Client: How can a small helical binder grip a mostly loop-built surface that mixes small hydrophobic side chains, exposed tyrosines and polar groups? The target is a peptidase M15A C-terminal domain-containing protein, possibly just one domain of it.

Target sequence: MAMLSAHFSESEFACKHCGELPAYGISSALLTGLERLRARLGRPINITSGYRCPVHNAAVGGVSNSQHVAGTAADIYVDGVSTRELARICKQIFDGVGTYVSQGFVHVDMRAGGSVPGYYLWEG

Starting minibinder: MSEKEKEEMKRILRRIIRILEKIKMALHLYYHLNKKSMSEKEKEEMKRKMKMNLNAYQRIQVRLKALD

In silico complex, binder last:
């Protein structure tokens, strides 16, 4: 099992369409942010979508500038933490935070390497 | 810098961001579709371009935030 960080493996981020990781690898800023989030919550983080290859991204209706294509994004949920509470905490860590209450997940991304936490916010 | 000058700079920086996003997607799409026929040297050059694009994108984002 190949670990990218203390608690996150390569397989958790692999594209569900092609099974690959991005050419440049998963963003180290994203991994750092996820480890920080996990430490703060004291709970495992479930990743429902990590890297999306351009073909998969187009197939699921993703925008052409998707952060999932760059390997800087993940869709997550945490058992025992509401989607809105998870998003609230993520806004302090990640550059982009999308809250998808009806689907039960939060999109997080490090589009600017973590330099502008909470700068890009939206509801899905 | 005057408020007018700040707004003009923000517009310029946002346009640069949109250009960098288009380049990002083009690089990742081209790599994805062609990597099996690329030499190792070609793959490394593409990864270098992706890194340069990401670094430029991050620098412009910091500059944009500084004008808020």

Consultant: It has to cover the hydrophobic patches while giving polar groups partners to replace water. Every structure and binding effect here is computed, not measured. Mutations are always in the binder, and each is compared with the baseline, the best design so far.

Client: Lys35, in the first helix, forms a salt bridge with target Glu20. What happens with p.Lys35Met?

Consultant: Predicted binding weakens. Methionine only grazes Glu20, and losing the charge pair is the likely cost.

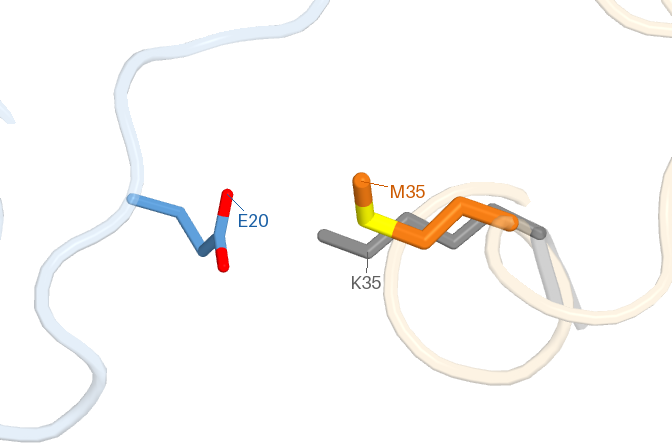
The p.Lys35Met mutation beside Glu20, with the old side chain gray, the new one orange and target residues blue. The close-ups each come from a single predicted structure, whose polar contacts are dashed; the text follows the consensus of the predictions, so the two can differ.

Client: Gln61, in the second helix, rests against target Ala112 and Tyr120, hydrogen-bonding to the latter. Does p.Gln61Asn strengthen the hold?

Consultant: Yes, in the prediction, so this becomes the baseline. Asparagine keeps those contacts and adds target Val116, while binder Leu64 meets target Tyr119. The shorter amide may let the helix settle closer.

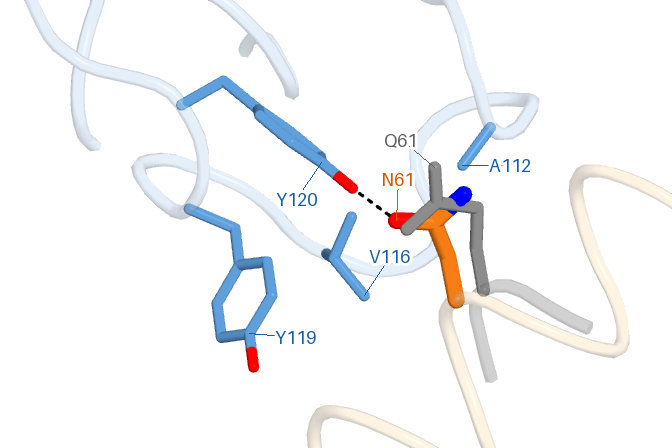
The p.Gln61Asn mutation with target Ala112, Val116, Tyr119 and Tyr120.

Client: Met25, in the first helix, lies against target Ser66 and Val69. Does p.Met25Lys tend to improve or spoil binding?

Consultant: It is expected to spoil it. Lysine finds no lasting contact, and binder Leu64 loses target Tyr119. A charged tip probably suits the valine poorly.

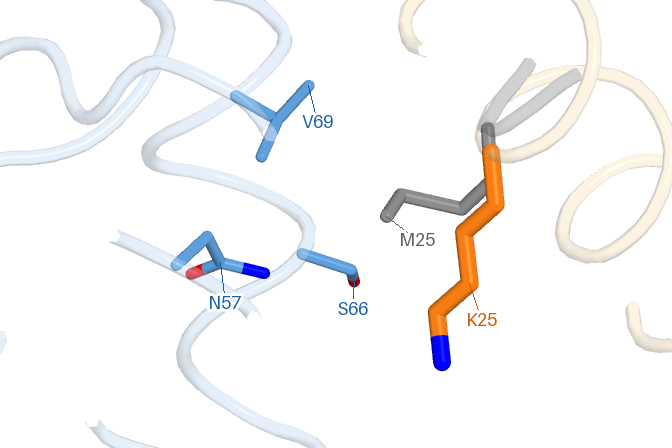
The p.Met25Lys mutation with target Asn57, Ser66 and Val69.

Client: Gln58, in the second helix, touches target Ala112. Is p.Gln58Asn a good or bad idea?

Consultant: Bad, as modelled; binding drops. Asparagine still touches Ala112, so the contacts don't explain why.

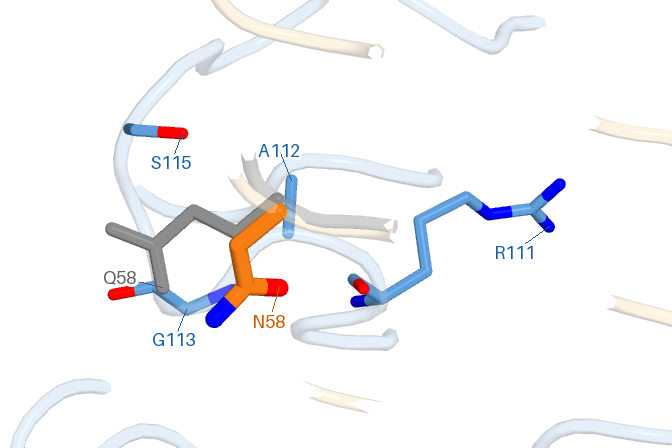
The p.Gln58Asn mutation with target Arg111, Ala112, Gly113 and Ser115.

Client: Tyr31, in the first helix, covers target Ala23. What happens with p.Tyr31Lys?

Consultant: Predicted binding gets much weaker, and the binder can no longer be placed reliably. Perhaps a flexible, charged chain cannot replace a broad ring over the alanine.

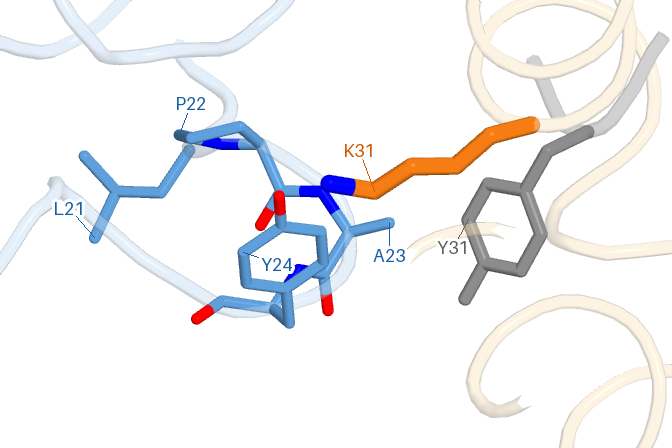
The p.Tyr31Lys variant laid onto the earlier design's pose, with target Leu21, Pro22, Ala23 and Tyr24.

Client: Lys65, in the second helix, leans on target Val116 and Tyr119. Does p.Lys65Arg tighten the grip?

Consultant: No, computed binding stays roughly level, so lysine remains. Arginine keeps both contacts and hydrogen-bonds to the target backbone at Val116 and Pro117. Those bonds may merely replace bonds to water.

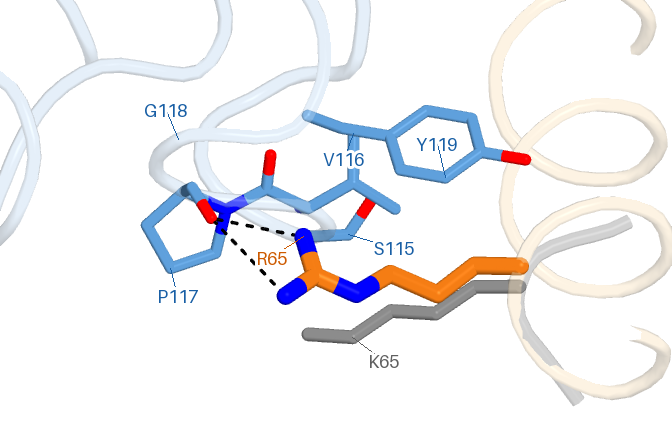
The p.Lys65Arg mutation with target Ser115, Val116, Pro117, Gly118 and Tyr119.

Client: Back at Lys35 and its bridge to target Glu20, does p.Lys35His help or hurt?

Consultant: It is predicted to hurt. Histidine makes no consistent contact; elsewhere, binder Lys47 gains target Tyr24 and binder Met50 loses target Ala23. Shorter and mostly neutral, histidine probably fails to supply the charge, as methionine does.

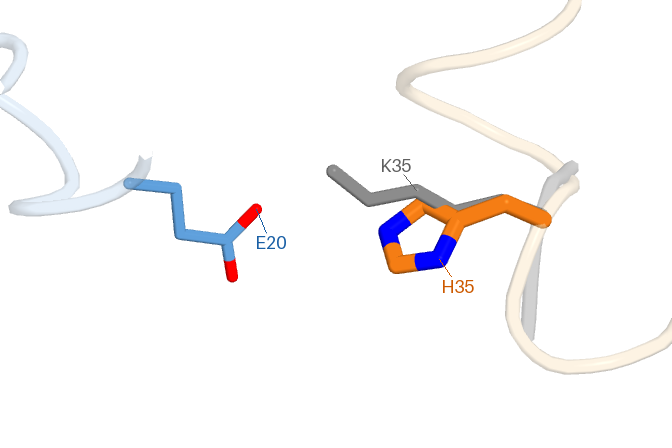
The p.Lys35His mutation beside target Glu20.

Client: Lys24, in the first helix, touches target Ser66 and Ala70 and hydrogen-bonds to Gln67. Good idea or bad: p.Lys24Arg?

Consultant: Good; predicted affinity rises, giving a new baseline. Arginine keeps those contacts and adds hydrogen bonds to Ser66, including its backbone. Binder Tyr57 also bonds to target Gln67. The guanidinium's multiple donors seem to outweigh some losses: binder His28 gives up target Ala70 and its bond to the Val69 backbone, and binder Asn61 leaves target Val116.

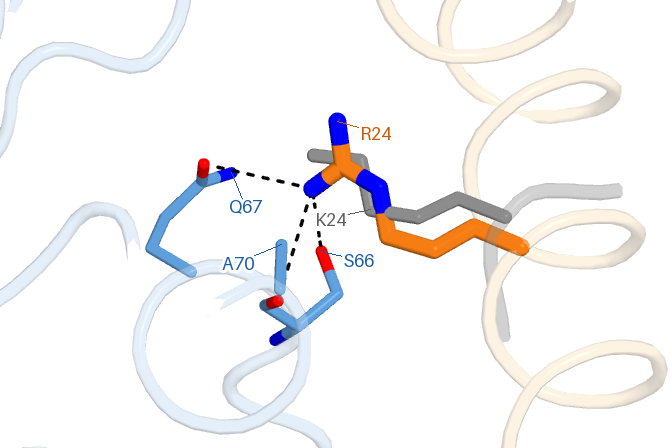
The p.Lys24Arg mutation with target Ser66, Gln67 and Ala70.

Client: With Arg24 bonded to target Ser66 and Gln67 and touching Ala70, what does p.Arg24Glu do?

Consultant: Modelled binding falls sharply. Glutamate only brushes Gln67 and Ala70, and the bond from binder Tyr57 disappears too. A carboxylate cannot donate hydrogen bonds, which this pocket apparently needs.

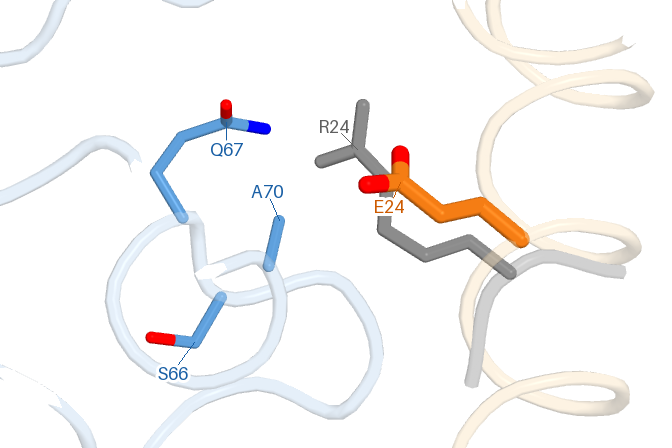
The p.Arg24Glu mutation with target Ser66, Gln67 and Ala70.

Client: Lys51, in the second helix, sits against target Tyr24. Does p.Lys51Leu strengthen binding?

Consultant: Yes, it is predicted to, and it joins the baseline. The partner is still Tyr24, but leucine plausibly covers the ring without bringing along a charge that needs water.

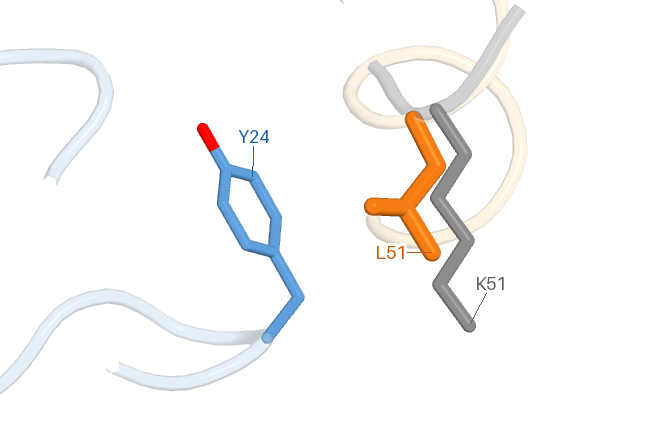
The p.Lys51Leu mutation beside target Tyr24.

Client: Leu64, in the second helix, contacts target Tyr119. Does p.Leu64Trp improve or spoil things?

Consultant: It spoils computed binding. Tryptophan moves to target Tyr120, and binder Met25, Leu54 and Tyr57 gain packing against target Pro54, Thr72 and Gln67, respectively. However, binder Arg24 loses its bond to Gln67, and Met25 leaves target Ser66. The bulky ring may shift the whole binder.

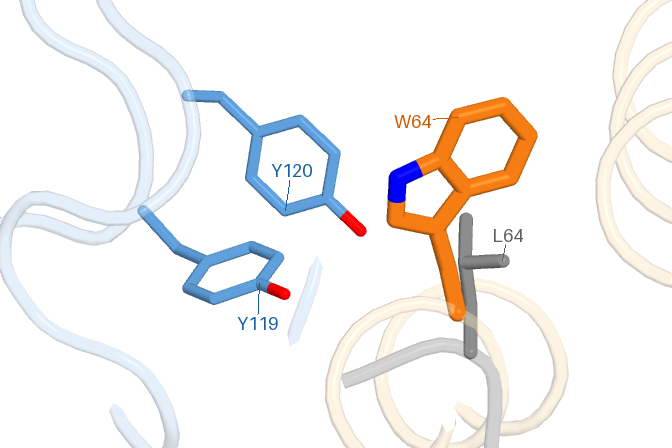
The p.Leu64Trp mutation with target Tyr119 and Tyr120.

Client: Leu29, in the first helix, meets target Pro54. Is p.Leu29Tyr a good or bad idea?

Consultant: Neither; predicted binding holds steady, and leucine stays. Tyrosine also meets Pro54, suggesting that either side chain covers it adequately.

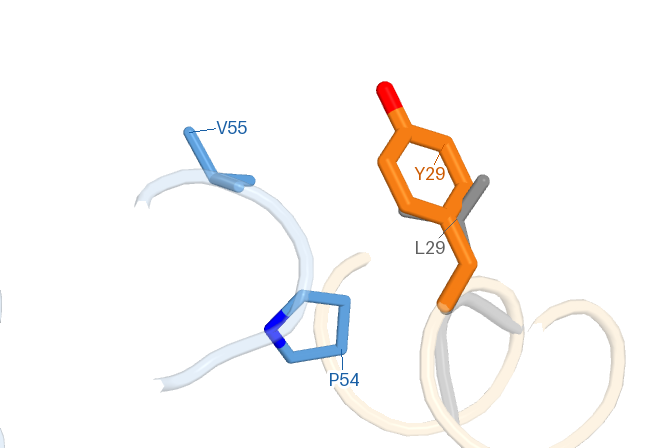
The p.Leu29Tyr mutation with target Pro54 and Val55.

Client: Lys65 still lies along target Val116 and Tyr119. What happens with p.Lys65Trp?

Consultant: Nothing much in the prediction, so lysine is kept. Tryptophan touches the same pair. With arginine also tolerated, packing seems to matter more than charge here.

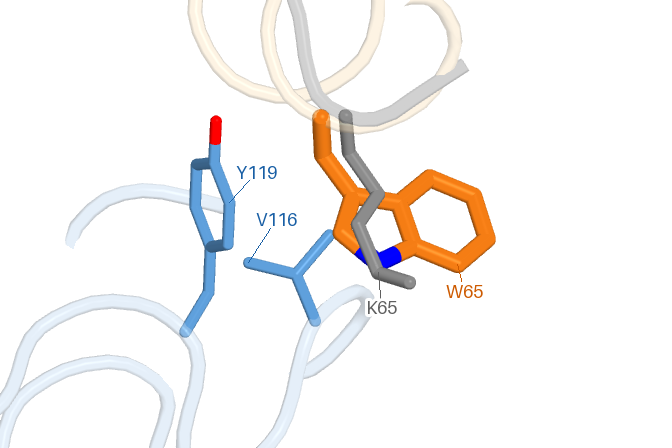
The p.Lys65Trp mutation with target Val116 and Tyr119.

Client: Lys47, in the second helix, touches target Ala23. Does p.Lys47Tyr give a firmer hold?

Consultant: No, binding is expected to weaken. Tyrosine touches the same alanine, leaving no clear explanation in the contacts.

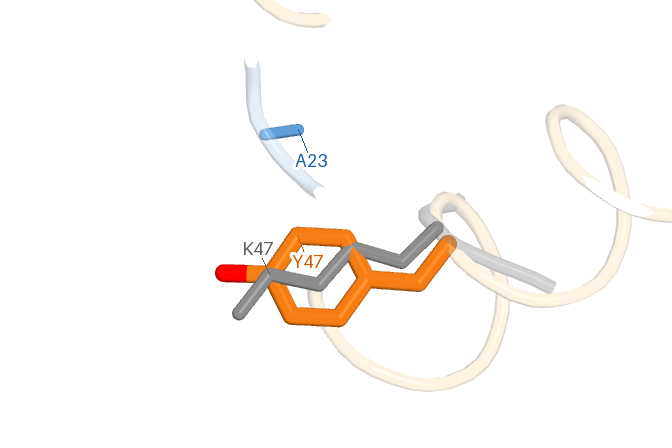
The p.Lys47Tyr mutation beside target Ala23.

Client: Returning to Tyr31, over target Ala23, does p.Tyr31Phe help or hurt?

Consultant: It seems to do neither to modelled binding, so tyrosine stays. Phenylalanine keeps the contact. Given the lysine result, the ring probably matters and the hydroxyl is dispensable.

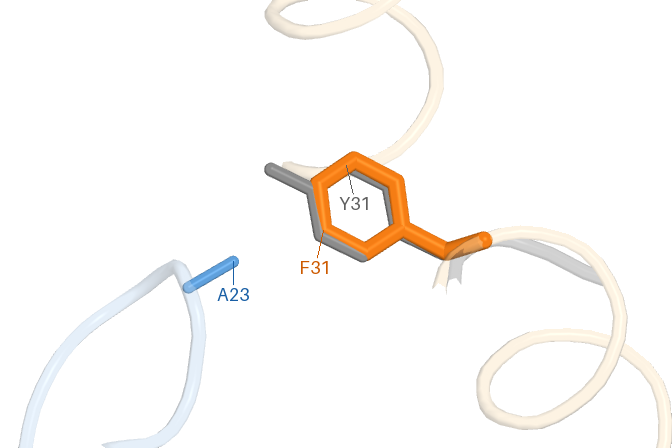
The p.Tyr31Phe mutation beside target Ala23.

Client: Asn61 touches and hydrogen-bonds to target Tyr120. Good idea or bad: p.Asn61His?

Consultant: Neither; predicted binding is about the same, and asparagine remains. Histidine keeps the bond and reaches target Arg111 and Ala112, while binder Tyr57 packs against target Gln67. A compact hydrogen-bonding group may be enough.

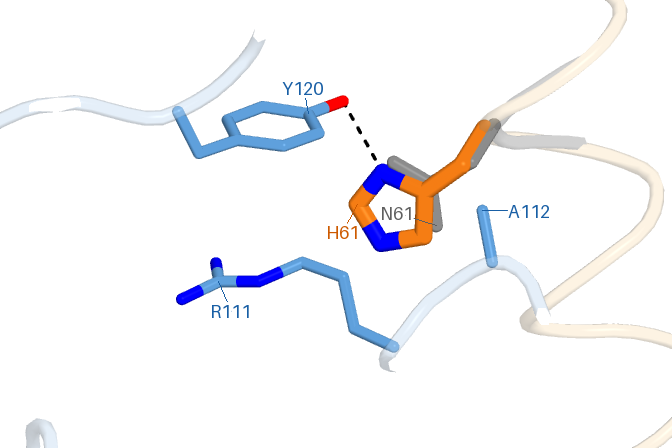
The p.Asn61His mutation with target Arg111, Ala112 and Tyr120.

Client: Which design comes out best?

Consultant: The one carrying p.Gln61Asn, p.Lys24Arg and p.Lys51Leu. It is predicted to bind far better than the start, with a confidently modelled interface.

Final sequence: MSEKEKEEMKRILRRIIRILEKIRMALHLYYHLNKKSMSEKEKEEMKRKMLMNLNAYQRINVRLKALD

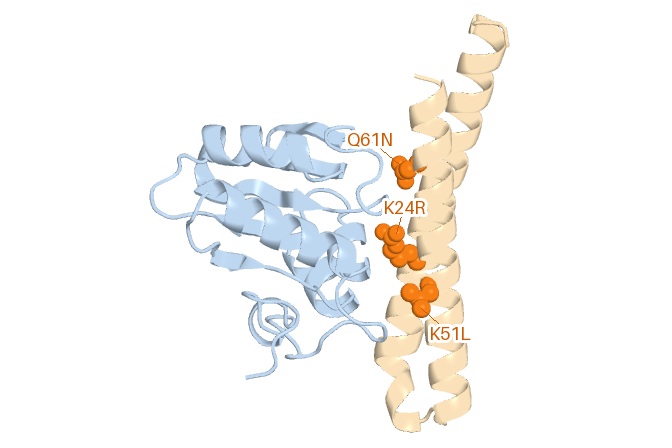
The final complex, with the target pale blue, the binder pale orange and the changed side chains as orange spheres.

Client: So what does this target want from a binder?

Consultant: On the first helix, the predictions favor arginine at 24 donating hydrogen bonds to target Ser66 and Gln67, methionine at 25 against Val69, an aromatic ring at 31 over Ala23, and lysine at 35 paired with Glu20. On the second, they favor leucine at 51 against target Tyr24, a compact polar residue at 61 bonded to Tyr120, and leucine at 64 beside Tyr119, while retaining Lys47 and Gln58. Positions 29 and 65 tolerate the substitutions tried. Binder His28, His32, Met50, Leu54, Tyr57 and Asp68 also make contact, but no round varies them.

The predictions argue most strongly against an acid at 24 or lysine at 31. They also disfavor removing the charge at 35, lysine at 25, shortening Gln58, and bulky rings at 47 or 64.